Designing a minibinder against RsfS

The bacterial ribosomal silencing factor RsfS offers a site where exposed aliphatic and aromatic side chains lie among acidic ones, spread over strands, loops and a helix. A binder has to cover the greasy surface without stranding the polar groups it takes out of water. Our candidate is a helical protein of 93 residues. Nothing here was measured: all structures and binding effects are computational predictions.

Target sequence: MSQNEFINKNVDEIADNKELEFPLNIAMASAWILGNFKGINLKVLDMRKTTSLADYFVLASATNSAMANAMSDEIGKQMKRKGQTIVSKEGLHQSTDWILIDAGDIIVHIFDESSREAYDIDNLWSVPSVDIPNEYYYSDEAESTSGDEKGYF

Starting binder: QKLEELIKKYKELMEELKKLKEKNKKNPKKIKIMDKLIKLLEEVLEGFEYLKEKKDDDDDDDDDDDEAFRSLYRRGLYRHEIASKQLKKLKNQ

The two are predicted to dock like this:
């Protein structure tokens, strides 16, 4: 199975899951993508009762700029493939310390670790988080058995 | 009209950030955060000023400009809300 086929299959499984009502399905698919690209400290915040900005925020930390860019690129690609309009996709002044992808009902935030703590988007609003399945997180066991560092997977 | 109101809110927030930055010159962690927030707001404010000038200039009244305005306006709203909450947090430290 190619990298693209693997990602598409997993995204479709989540995005087409009838138990995840739109736009939560897209938020959760975004969280899966971020985890598949080795994102850490994943969160999906339910913003529906506190702001008109979006229904969900999706947060992840990236340990380097290449990872953050790869996460951002794949989010954009999958949003397009699933017919989600991206309103904007921005780093703060060409920086990768905080990448923001506005998809209307969903806003995805990708941070480096120091910026994650400094901006503290996690706690700016008192909102519930959605439980994220453990299998969304990248597993060293799966990747290390393949030995493929390009991995996407 | 709504754009002018948002421009005013941006300028007020940037001024508050600059004043707080002066009060916290000896705290490099807070300075770093405030510099990033100021830069975030400046980027959007420049876009707002550009769109305001286009509206005052009569030669470009088309639909593409309306969509660019709505996209920038939406981005402006959430960036302002994030920066405002960050400012409140920084004041409380």
């Amino acid at each position: 199975m190619s990298q693209n086929e693997f990602i598409n299959k997993n995204v479709d499984e989540i995005a087409d899951n009838k138990e995840l009502e739109f736009p939560l399905n897209i938020a959760m698919a975004s969280a899966w993508i971020l985890g598949n690209f080795k994102g850490i400290n994943l969160k999906v915040l339910d913003m529906r009762k506190t702001t008109s900005l979006a229904d969900y925020f999706v947060l992840a930390s990236a340990t380097n700029s290449a990872m953050a860019n790869a996460m951002s690129d794949e989010i954009g690609k999958q949003m397009k493939r699933k017919g989600q309009t991206i309103v904007s996709k921005e780093g703060l002044h060409q920086s990768t310390d905080w990448i923001l992808i506005d998809a209307g009902d969903i806003i995805v935030h990708i941070f480096d670790e120091s910026s994650r703590e400094a901006y503290d988007i996690d706690n700016l609003w008192s909102v519930p988080s959605v439980d994220i399945p453990n299998e969304y997180y990248y597993s060293d066991e799966a990747e290390s058995t393949s030995g493929d560092e390009k991995g996407y997977f | 009209q709504k754009l002018e109101e948002l421009i005013k809110k941006y300028k007020e927030l940037m001024e508050e950030l600059k004043k707080l930055k002066e009060k916290n010159k000896k705290n490099p962690k807070k300075i770093k955060i405030m510099d990033k927030l100021i830069k975030l707001l400046e980027e959007v404010l420049e876009g707002f000023e550009y769109l305001k000038e286009k509206k005052d200039d009569d030669d470009d009244d088309d639909d593409d400009d309306d969509e660019a305005f709505r996209s920038l306006y939406r981005r402006g709203l959430y960036r302002h809300e994030i920066a405002s909450k960050q400012l409140k947090k920084l004041k409380n430290q």

The binder meets the target with its second and third helices. Each round mutates the current lead, initially this starting design, and is compared with it.

1. With S71I/K85R, both in helix 3, predicted affinity rises sharply, and this becomes the current lead. Isoleucine rests against target V87, which serine only grazed. Arginine keeps lysine's packing on target L124 and W125 and adds a hydrogen bond to the L124 backbone. Either could account for the gain.

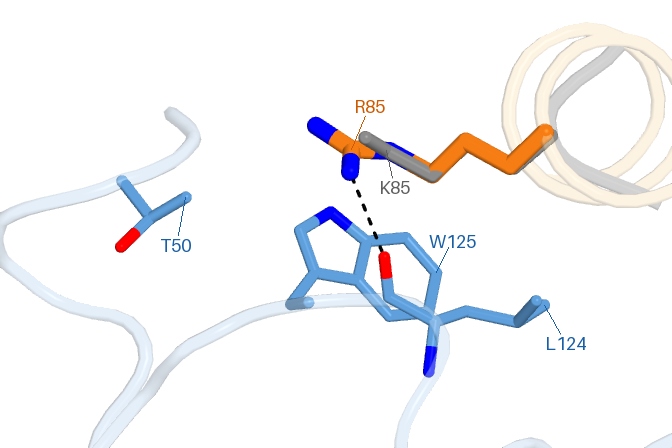
K85R beside target T50, L124 and W125, with the old side chain gray, the new one orange and target residues blue. Here and below, any dashes link polar atoms that lie close in one sampled model; some don't hold up in repeat predictions, and the text doesn't count them.

2. E81F/K89R, further along helix 3, comes out far behind in the prediction. The glutamate lay against target L53 and W125, and the lysine paired with target D120. The variant has no reliable placement, so we cannot tell what either replacement does.

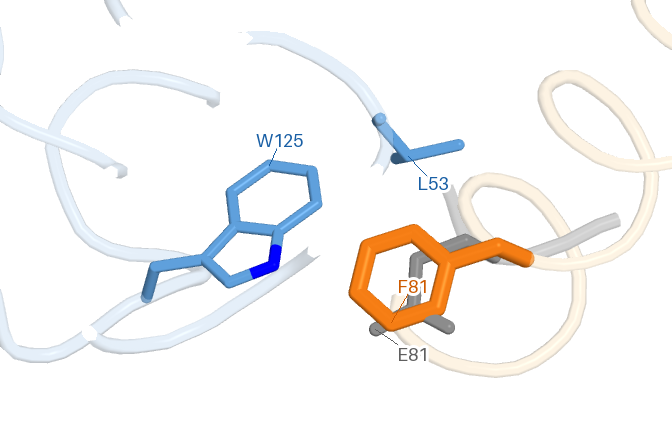
E81F overlaid on the current lead's pose, near target L53 and W125.

3. L87Y/K89R ranks about level and is not kept. Neither residue at binder position 87 makes lasting contact with the target. Arginine retains the salt bridge to target D120, adds a hydrogen bond to the A118 backbone and reaches L124. Its tolerance here suggests that it did not cause round 2's drop by itself.

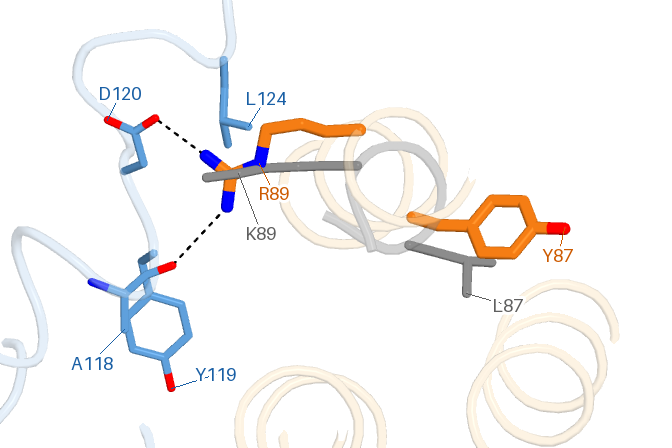
K89R and L87Y, with target A118, Y119, D120 and L124.

4. The calculation strongly disfavors I33M/R74K. The isoleucine, in helix 2, sat against target A118 and Y119. The arginine, in helix 3, bridged to target D102 while hydrogen-bonding to the backbones of L53 and G104. Lysine's single amine probably cannot replace that branched network, but the variant's pose is too uncertain to show it.

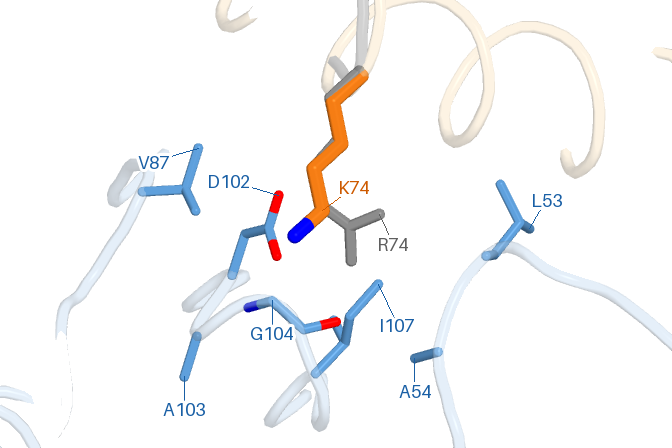
R74K overlaid on the current lead's pose, near target L53, D102 and G104.

5. R75K/K89E ranks worse. Lysine at 75 keeps the salt bridge to target E90 but loses the hydrogen bond to S88. Glutamate at 89 gives up the bridge to target D120 and only brushes L124. Putting an acid near an acid is a plausible cost, though both mutations remove something.

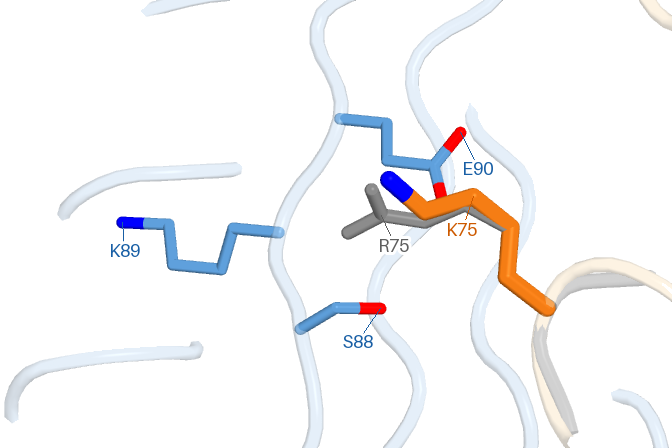
R75K with target S88, K89 and E90.

6. Predicted affinity falls steeply with K36H/R74Y, and no trustworthy pose emerges. The helix 2 lysine had paired with target D97 and leaned on Y119. Tyrosine at 74 has no positive charge to offer target D102, so the lost arginine is again a suspect.

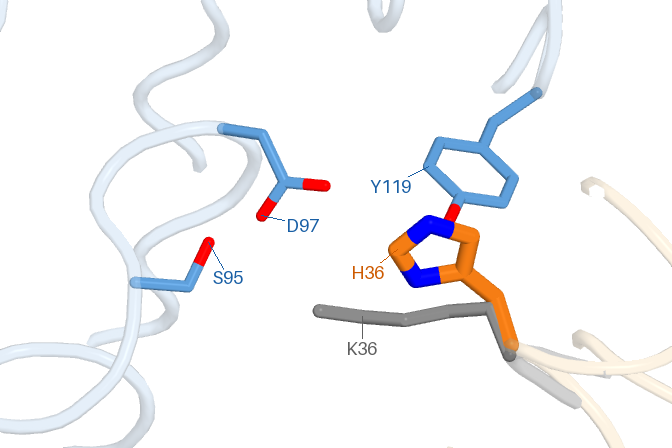
K36H overlaid on the current lead's pose, near target S95, D97 and Y119.

7. E81K/I82V also ranks far worse. It reverses the charge beside target L53 and W125 and shortens the side chain resting on W98 and I121. Poorer filling of this hydrophobic surface may matter, but without a dependable model the two effects cannot be separated.

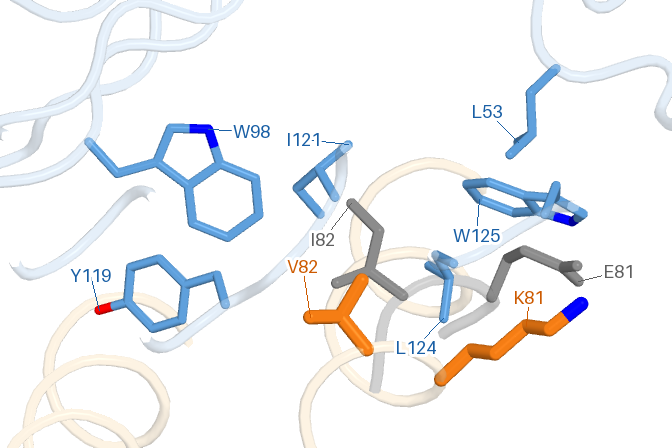
I82V and E81K, with target L53, W98, I121 and W125.

8. Q86I/K89R comes out ahead in the prediction and takes over as the current lead. Isoleucine packs on target Y119 and L124 as glutamine did, but without its hydrogen bond to the Y119 backbone. Arginine now bonds to that backbone while keeping the D120 salt bridge. Since K89R brought no evident gain in round 3, the nonpolar residue at 86, or this division of labor, probably helps.

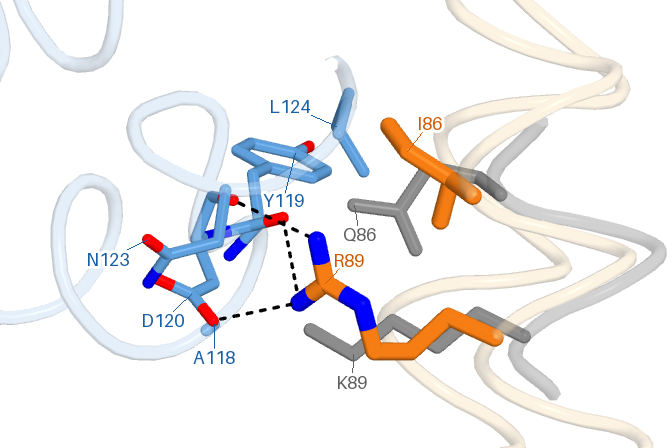
K89R and Q86I, with target Y119, D120 and L124.

9. The modelled interface improves with E81F/R85A, and both mutations are carried forward. Glutamate's hydrogen bonds to target T51 and W125 give way to a ring nestled among M47, T50, T51, L53, F57 and W125, a largely nonpolar pocket. Alanine loses the bond to the target's L124 backbone but still touches L124 and W125. Round 2 had the same phenylalanine alongside arginine at 85, one helical turn away, so the ring may need a small neighbor.

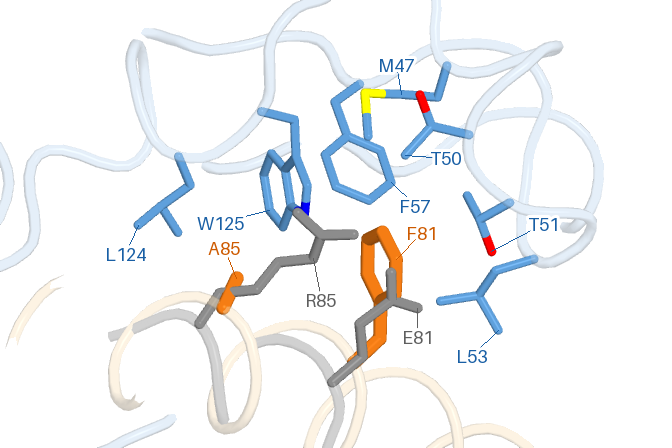
E81F and R85A, with target M47, T50, T51, L53, F57, L124 and W125.

10. K32F/Y78I leaves predicted affinity essentially unchanged, and the current lead stands. Binder position 32, in helix 2, stays off the interface. Isoleucine at 78 keeps target D102 and I107 but loses tyrosine's packing on L53, E90 and L100 and its hydrogen bond to E90. The contacts do not explain why this costs so little.

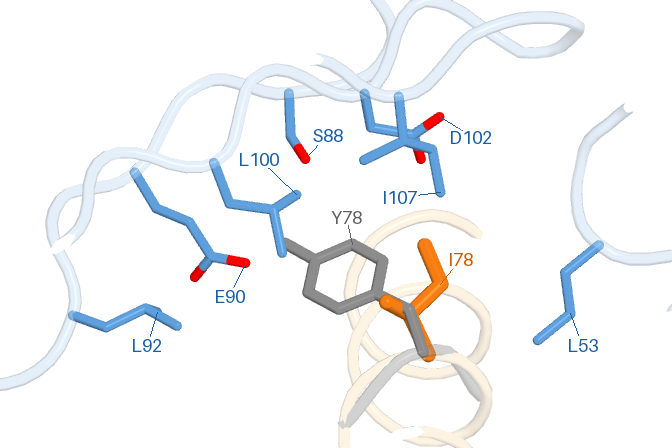
Y78I with target L53, E90, L100, D102 and I107.

11. K36G/L40R, both in helix 2, is neither favored nor disfavored by the calculation and is set aside. Glycine gives up lysine's contact with target H93. At 40, leucine's packing on target L92 is exchanged for a salt bridge to D97 and contact with W98. Binder L37 also settles onto target Y119, so gains may offset losses.

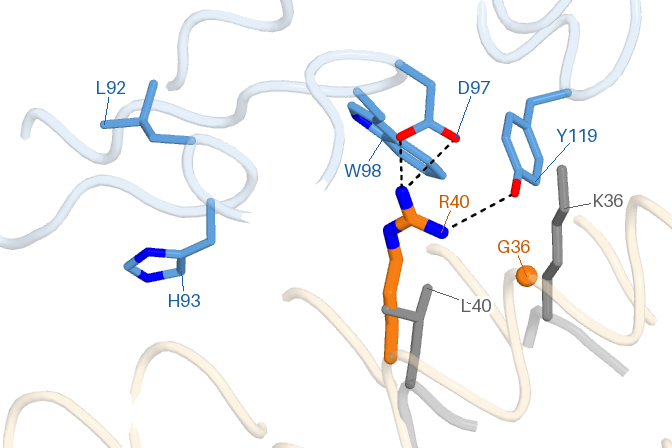
L40R and K36G, with target L92, H93, D97, W98 and Y119.

12. K36G/R89K ranks much the same as the current lead, which stays. Glycine again makes only glancing contact. Lysine at 89 loses arginine's hydrogen bonds to the backbones of target Y119 and D120 but keeps the D120 salt bridge, suggesting that the charge matters more than those bonds.

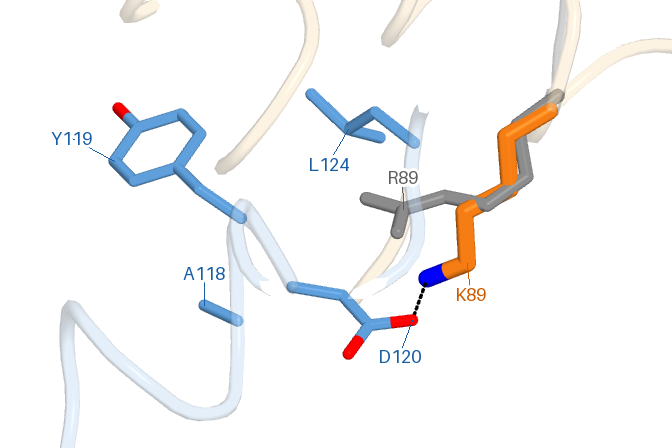
R89K with target A118, Y119, D120 and L124.

13. With L40P/R75K, the modelled interface deteriorates. Proline still touches target L92, as leucine did, but may distort helix 2. Lysine at 75 stays against target E90 while losing both the salt bridge and the hydrogen bond to S88. R75K has now accompanied two declines, neither time alone.

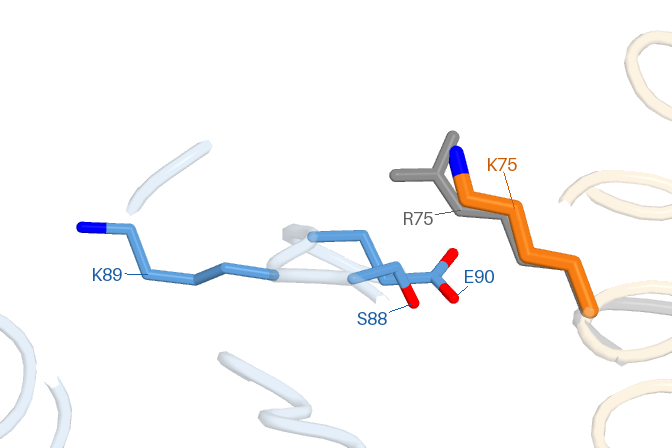
R75K beside target S88, K89 and E90.

14. R74K/R79K, both in helix 3, is heavily disfavored by the calculation. Lysine at 79 preserves the salt bridge to target E90. Lysine at 74 only skims target L53, V87, D102 and G104, losing the salt bridge and both backbone hydrogen bonds. Together with rounds 4 and 6, this points to the guanidinium group at 74, beyond its charge alone.

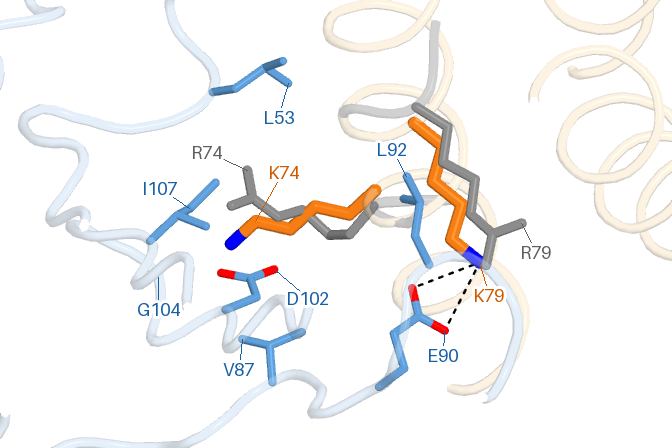
R74K and R79K, with target L53, V87, E90, D102 and G104.

15. A85R/I86L comes out well behind in the prediction. Arginine regains its bond to the target's L124 backbone, and leucine extends isoleucine's contact with L124 to Y119 and I121, so these contacts do not explain the loss. As in round 2, binder F81 is paired with R85, and the two may crowd each other near target W125. The leucine could also be responsible.

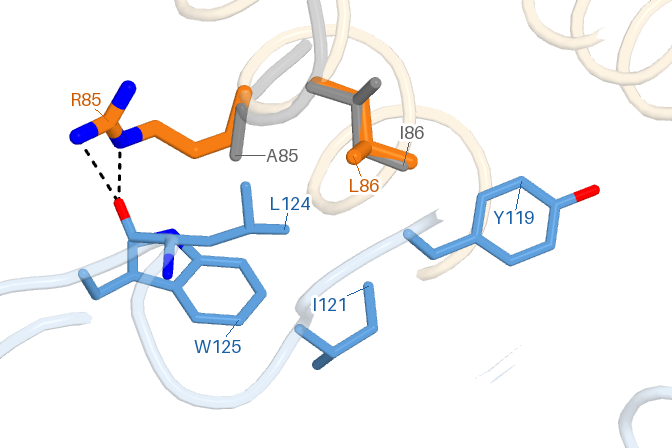
I86L and A85R, with target Y119, I121, L124 and W125.

16. For I71L/I82K, predicted affinity falls a long way, and the binder cannot be placed with confidence. Isoleucine at 71 only brushed target V87 and S88, whereas the one at 82 lay against W98 and W125. Pushing a charge into that aromatic surface is the likelier cause.

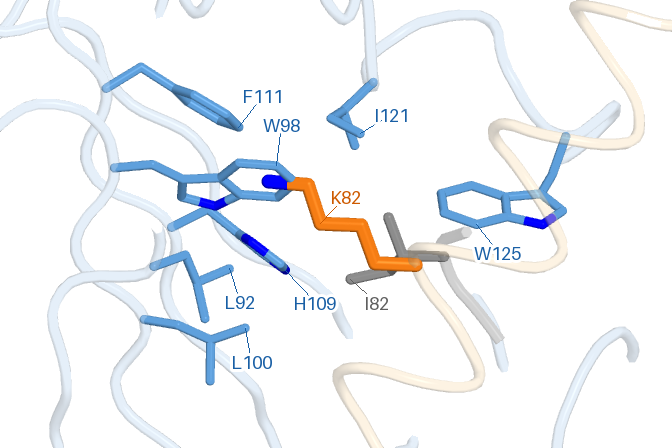
I82K overlaid on the current lead's pose, near target W98, L100, I121 and W125.

The best design overall is that of round 9, which differs from the start by S71I/E81F/K85A/Q86I/K89R. It ranks far better than the starting binder, and its interface is predicted with confidence.

Final binder: QKLEELIKKYKELMEELKKLKEKNKKNPKKIKIMDKLIKLLEEVLEGFEYLKEKKDDDDDDDDDDDEAFRILYRRGLYRHFIASAILKRLKNQ

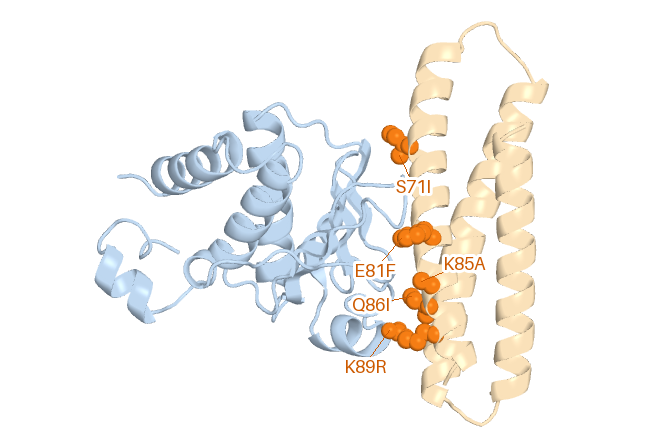
The final complex, with the target pale blue, the binder pale orange and side chains that differ from the start as orange spheres.

The predictions favor an interface carried by helix 3, with a nonpolar center and basic residues around it. Because mutations came in pairs, each preference is an inference. Binder position 74 wants arginine, to engage target D102 and the L53 and G104 backbones together. The center favors phenylalanine at 81 in the pocket by target L53, F57 and W125, with a small alanine at 85, and isoleucines at 82 against W98 and at 86 against L124. Isoleucine at 71 is worth keeping, though its contact is light. Arginines at 75 and 79 suit target E90, while either lysine or arginine at 89 serves D120. Positions 32, 36, 78 and 87 appear more forgiving. The calculations argue against replacing binder R74, putting lysine at 75, shrinking or charging position 82, combining F81 with R85, placing an acid at 89, or introducing proline at 40.